The target is a BlaI/MecI/CopY family transcriptional regulator.

Target sequence: MERISEGEYRFLSILWEDEPVASPELVKRCNAQLGWKKSTTYTVIKKLIGKGIVKNENTIVSALVSKDEVDRWQGEELLQRTSKGNVPAFLAAFLKDRKLSGADMERIRRMIDEMEEEQ

Starting binder sequence: MLSKEELKEKIKKVMVEILEIVMKARGMSEENIRQLLSYFEYIFSQMSLDELKSLWEQMKEILIKYLNQ

Here is the predicted structure of the unmutated complex.
């Protein structure tokens, strides 16, 4: 799956709220919410069509992927960058600088204890 | 005793909650947190009970070491 830029994700967030929708209406929404010029919106639509993420049929635009699918792809990318896709490595890396509050540590300790009692 | 399905759900829920606490404490953006949690939930749902137990044991070892320093 080709990478989705921050701008493309913001566009998709607008599309997912109310689709299918005519492209002139999308232009109005992207201008109102993102400050985009008309040309910017059409350029993004064209790019997403080329990626197989959006379709445009007789000026009616709809998404070919769900928000959940895109969030999973973006989450996978983030995990890969930070820990090579490994959950324990992610956890270890994020705990390394000791930023947890005492309250968070106590909450985690209780959660561990509760799980051990269930076994 | 919990059923296999009940235990799977409990393990997934605990792991997701702990990961969320850690990500929030690190100051990750709300969007990045949602995206990572979405991915974690997806991969955990693909795991068998034995795989979830193994992963939980690995996470627990890291957490206990951190909590005891």

All structures and binding outcomes here are computed predictions, and none has been measured.

The first trial, S38→A/Y66→H, is predicted to grip the target about as tightly as the incumbent, the best design so far and for now the starting binder. On the binder's second helix, A38 keeps serine's contact with target D71 and adds R72. On its third, H66 stays against target L95 and L100 but gives up R98 and M105. Mutations carry forward only when a trial beats the incumbent, so these are dropped.

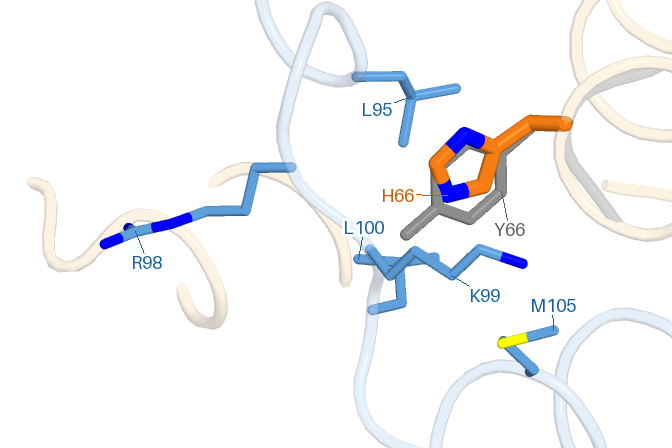
Y66→H beside target L95, R98, L100 and M105, with the old side chain gray, the new one orange and target residues blue. Dashes in these pictures mark polar contacts in a single prediction; only those that persist from model to model count as bonds in the text.

E31→K/L36→S is expected to leave binding about as it is. In the second helix, K31 keeps its contact with target Y9 and forms a salt bridge with E6. Leucine 36 lies against target G75, L78, L79 and F90, whereas the small, polar serine only grazes G75 and L78. An electrostatic gain may be offsetting a hydrophobic loss.

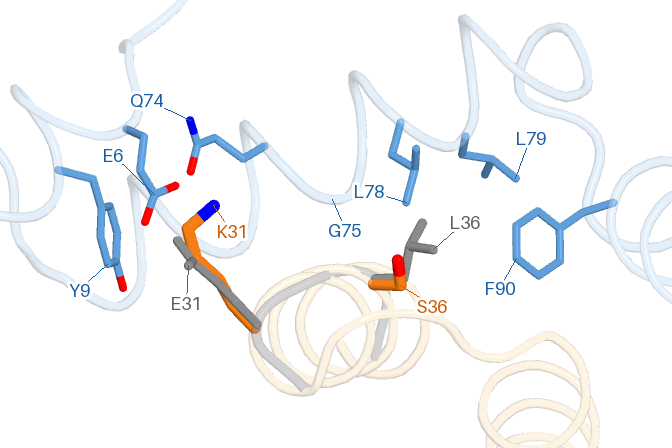
L36→S and E31→K with target E6, Y9, G75, L78, L79 and F90.

Consider V14→T/M23→L, both in the first helix. Predicted affinity is neither raised nor lowered. Threonine, shaped much like valine, keeps target M115 and adds M111, while L23 keeps target F90 and adds F94. Binder K10 loses its salt bridge to target E118, so these conservative swaps may amount to an even trade.

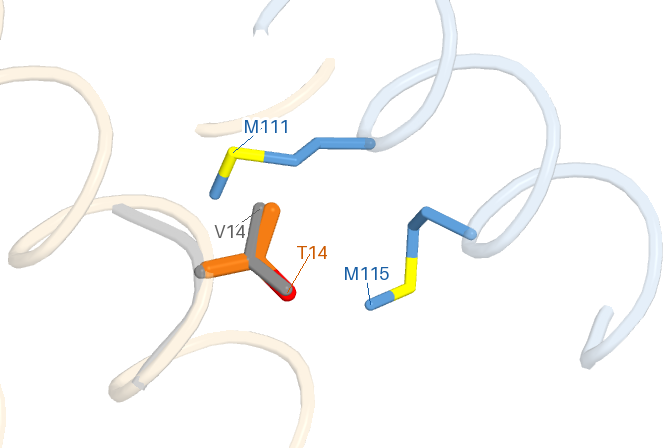
V14→T beside target M111 and M115.

Once M23→K/L36→M/N68→S is in the sequence, modelled affinity is lower. Methionine 23 rests on target F90, but lysine finds no lasting partner. M36 retains leucine's partners except target G75, and S68 loses a marginal contact with target R109. A charge beside the hydrophobic F90 is the likeliest culprit, though the trial does not isolate it.

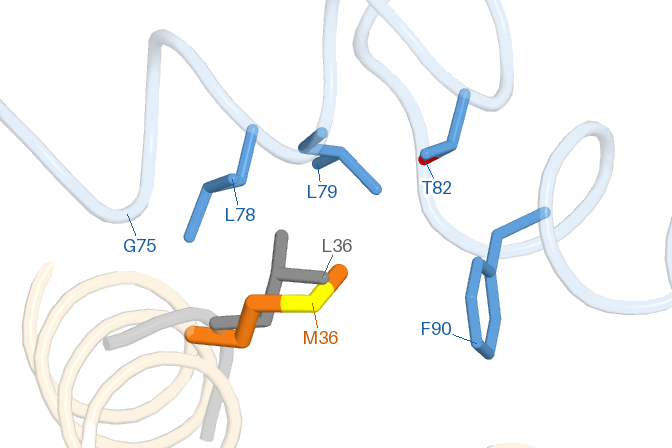
L36→M among target G75, L78, L79 and F90.

K10→Y/R26→T is predicted to perform on a par with the incumbent. Both first-helix mutations remove a salt bridge, from K10 to target E118 and from R26 to target D97. Y10 still lies against target M115 and E118, and T26 touches target F94 and R98. Neither bridge seems essential, perhaps because water competes well for exposed charges.

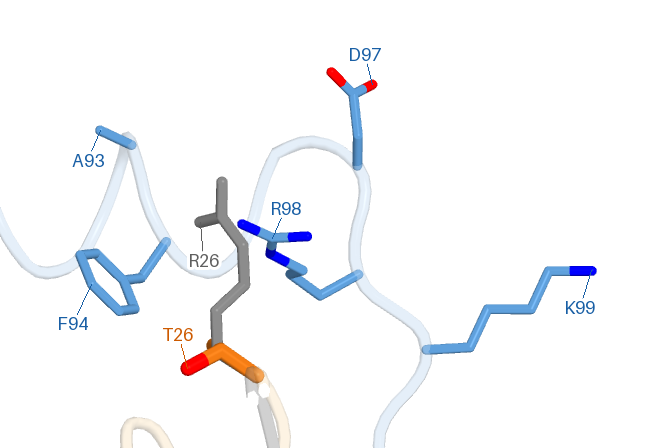
R26→T near target F94, D97 and R98.

In the E17→M/I18→L/M23→L variant, computed recognition of the target is intact. Each first-helix position keeps its target partners: M111 for position 17, I108 and M111 for 18, and F90 for 23. This face appears to accept similarly sized hydrophobic side chains without rewarding the exchange.

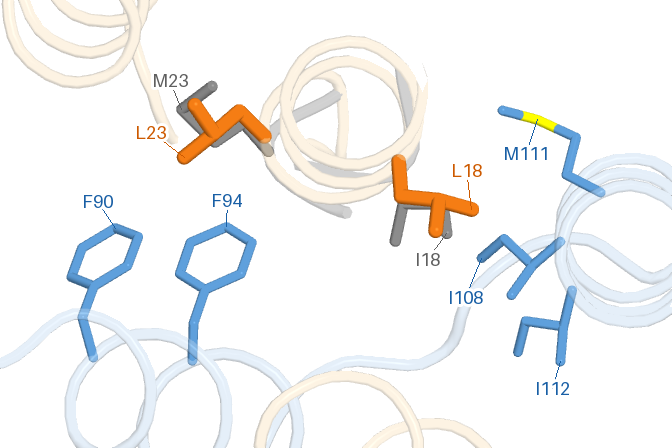
I18→L and M23→L with target F90, I108 and M111.

The M23→I/S38→R form is predicted to hold the target about as firmly. Isoleucine preserves the contact with target F90. The long R38 keeps target D71, reaches Y9 and forms a salt bridge with E6, as binder R34 now does too. Meanwhile binder E31 and Q35 lose contacts, which may cancel the benefit of the new charge pairs.

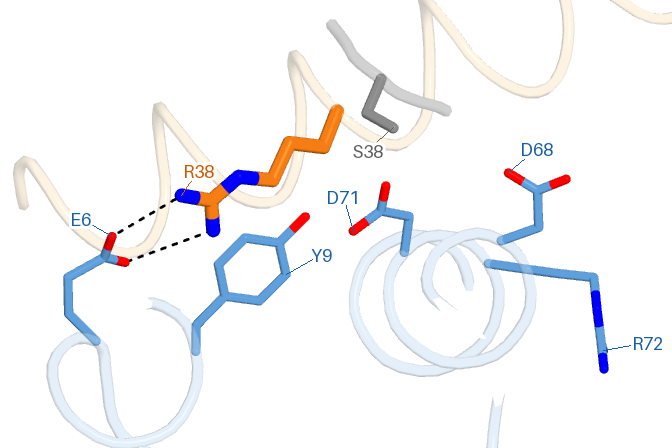
S38→R with target E6, Y9 and D71.

R26→F/I43→R is expected to improve binding, and this design becomes the incumbent. At the end of the first helix, arginine 26 touches target F94 and pairs with D97. Phenylalanine gives up that bridge but spreads across target F94, L95, R98, K99 and L100, a site whose nonpolar groups suit a ring. In the second helix, isoleucine 43 only brushes target V87, whereas arginine donates a hydrogen bond to the backbone of target G85. Either mutation, or both, could explain the gain.

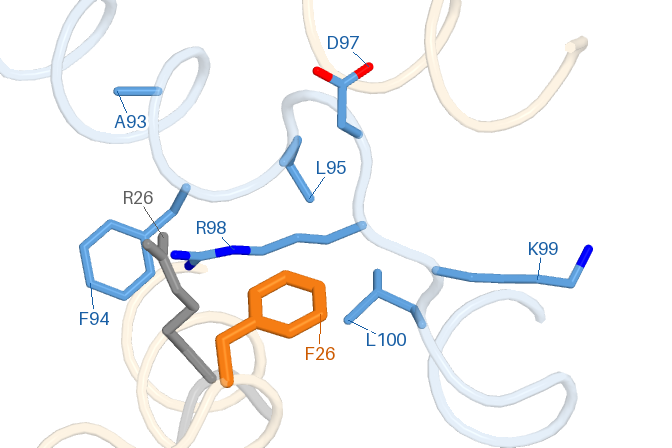
R26→F with target F94, L95, D97, R98, K99 and L100.

With Y39→W/L63→V/Y66→R, predicted affinity falls. W39 keeps tyrosine's partners on the target, G75, E76 and L79, and adds R72. In the third helix, the shorter V63 no longer reaches target I108, and R66 bonds to the target backbone but abandons the side chains of L100 and M105. Binder R43 also loses its hydrogen bond. Thinner hydrophobic packing is a plausible cause.

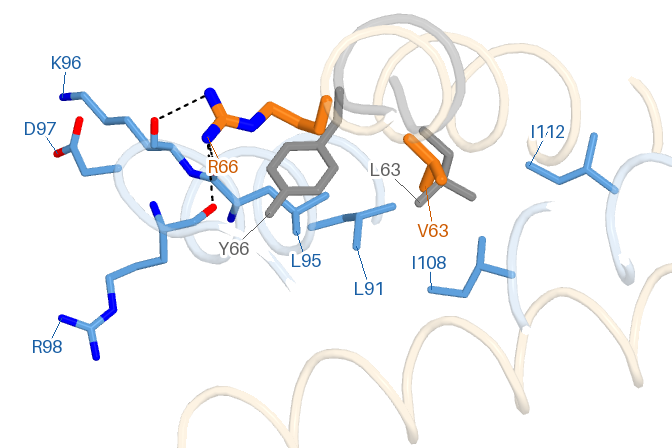
Y66→R and L63→V with target L91, L95, R98, I108 and I112.

Once F26→M/Y66→W is in place, affinity is expected to be essentially unchanged. M26 covers target F94, R98 and L100, though no longer L95 or K99. W66 retains target L95, L100 and M105 and the hydrogen bond to the backbone of R98. Position 26 apparently does not require a ring.

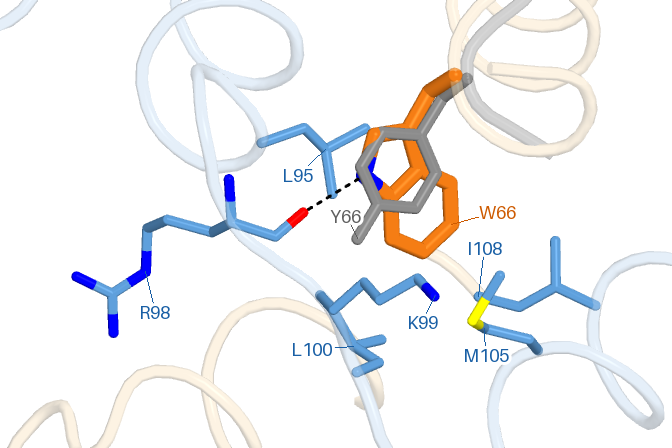
Y66→W beside target L95, R98, L100 and M105.

L55→V/Q58→R is predicted to perform worse than the incumbent. Both third-helix positions touch target P88 before and after, so their contacts do not explain the decline. Farther away, binder L2 loses target E118 and binder M28 loses target F90. Valine's poorer fit to a helix might unsettle the binder, but that is conjecture.

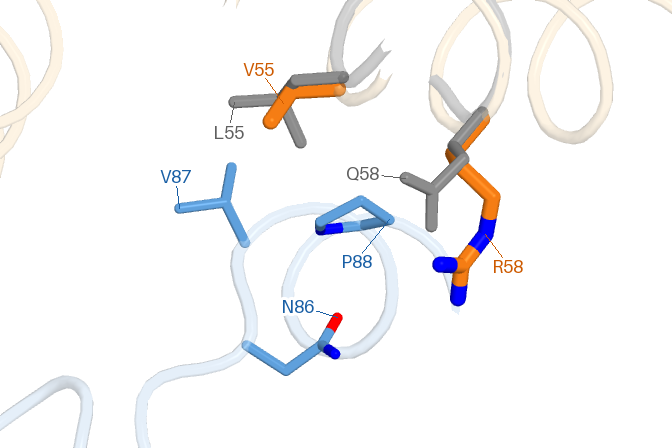
L55→V and Q58→R near target V87 and P88.

The E17→Y/F26→L variant is modelled as recognizing the target about equally well. Y17 replaces a salt bridge to target R107 with a hydrogen bond and close contact, while staying against M111. L26 keeps all of phenylalanine's partners except target K99, which again suggests that a sizeable nonpolar side chain suffices there.

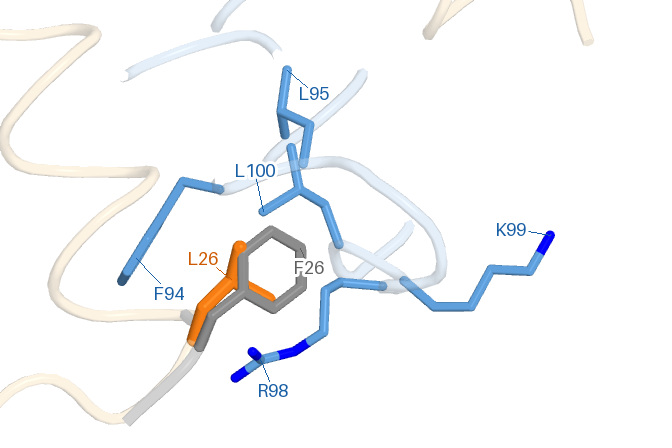
F26→L with target F94, L95, R98, K99 and L100.

The E31→M/Q35→H/S38→A form is predicted to grip the target more tightly, and all three second-helix mutations join the incumbent. Glutamate 31 sits near target E6, a like charge, while neutral methionine nestles against both E6 and Y9. H35 keeps target D71 and Q74, adds Y9 and forms a hydrogen bond to D71. A38, like serine, touches D71. Relieved repulsion and the new bond are plausible contributors, though their shares are unknown.

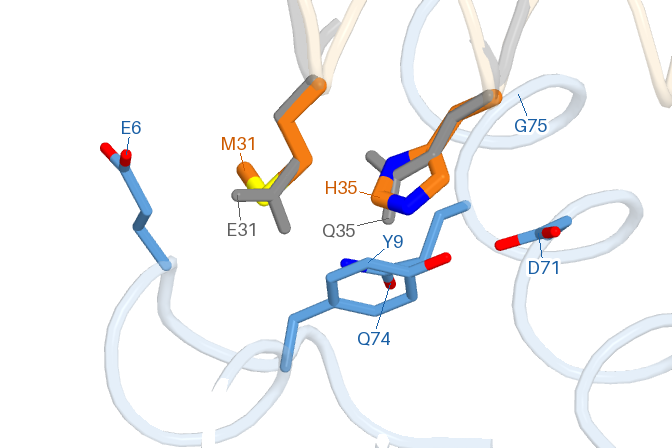
Q35→H and E31→M with target E6, Y9, D71 and Q74.

L2→E/R43→W/K60→Y is expected to weaken binding greatly. Near the binder's N-terminus, E2 replaces leucine's contact with target E118 by an encounter between like charges. W43 loses the hydrogen bond to target G85 and finds no stable substitute. In the third helix, Y60 keeps target I112 but trades the salt bridge with E116 for a hydrogen bond. Each mutation could be costly, and their effects may add up.

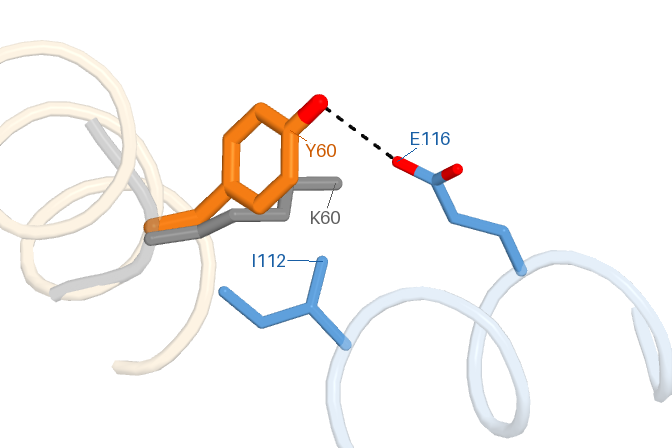
K60→Y beside target I112 and E116.

Consider W56→I/Y66→I/L67→W, all in the third helix. Predicted affinity stays about level. I56 keeps target M115 but loses I112, and I66 retains only target L95, without tyrosine's backbone hydrogen bonds. The larger W67 adds target I108 to M105 and R109, so bulk gained at one position may compensate for bulk lost at the others.

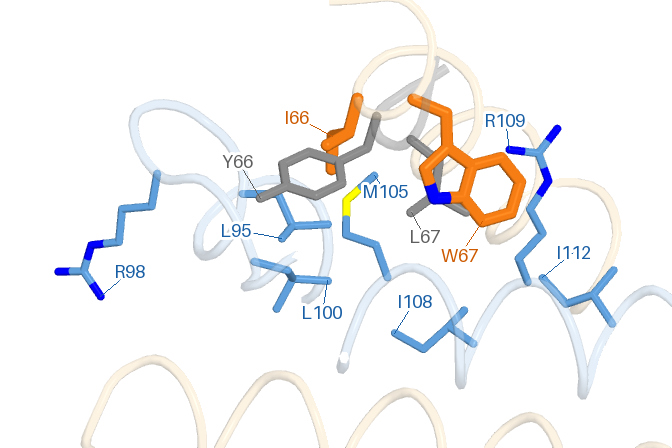
L67→W and Y66→I with target L95, L100, M105, I108 and R109.

With Y66→H/L67→F, computed affinity is again about the same. H66 lets go of target M105 but keeps L95, L100 and a hydrogen bond to the L100 backbone. F67 covers target M105 and R109 and also reaches I108. The end of this helix seems to accommodate several arrangements.

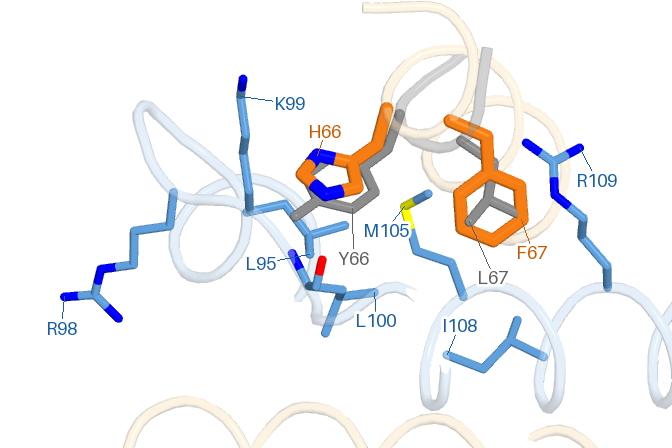
Y66→H and L67→F with target L95, L100, M105, I108 and R109.

R34→T/Y66→H is predicted to outperform the incumbent, and both mutations are kept. In the second helix, arginine 34 lies near the similarly positive target K67, whereas neutral threonine only skims target Y9, K67 and D71. H66 loses target M105 but retains L95, L100 and the bond to the R98 backbone. Since Y66→H brings no gain in its earlier pairings, removing the repulsion is the likelier explanation, though R34→T is never tested alone.

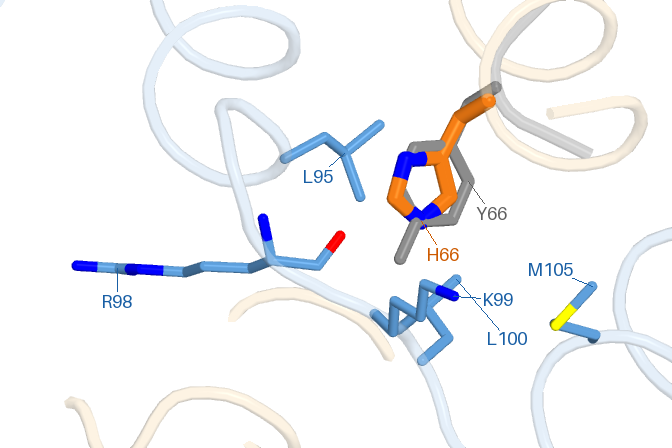
Y66→H beside target L95, R98, L100 and M105.

This design is the best overall. It carries R26→F/E31→M/R34→T/Q35→H/S38→A/I43→R/Y66→H and is predicted to bind far better than the starting binder, with a confidently modelled interface.

Final binder sequence: MLSKEELKEKIKKVMVEILEIVMKAFGMSEMNITHLLAYFEYRFSQMSLDELKSLWEQMKEILIKHLNQ

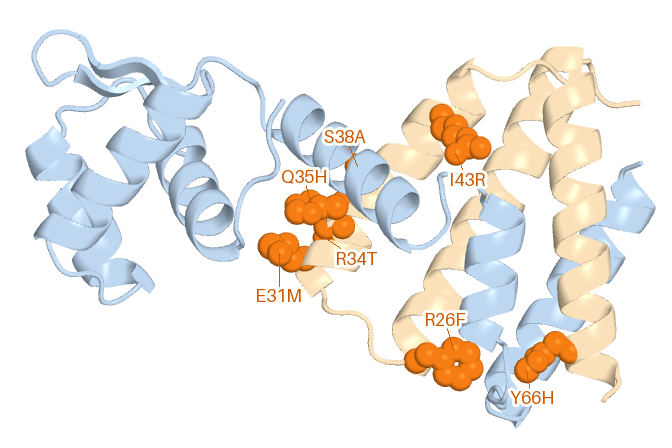
The final complex, with the target pale blue, the binder pale orange and side chains that differ from the start as orange spheres.

The predictions favor a binder that covers the target's hydrophobic helical surfaces. Binder L19, V22, M23, F40, I62 and L63 supply nonpolar side chains for the stretch from target V87 to L95, while V14, I18, I21 and W56 cover I108 to M115, and L36 and Y39 meet G75 to L79. Position 23 accepts methionine, leucine or isoleucine, and position 26 does well with phenylalanine, leucine or methionine. Position 66 tolerates several uncharged residues that stay against target L95.

Around this core, the favored designs have neutral residues at binder 31 and 34, histidine at 35 for target D71, arginine at 43 for the target G85 backbone, and lysine at 60 for target E116. Extra salt bridges bring no evident gain. With the caution that mutations always come in groups, the predictions argue against like charges near target E6, K67 or E118, positive charges at binder 23 or 66, tryptophan at 43, and shortening leucine 55 or 63 to valine.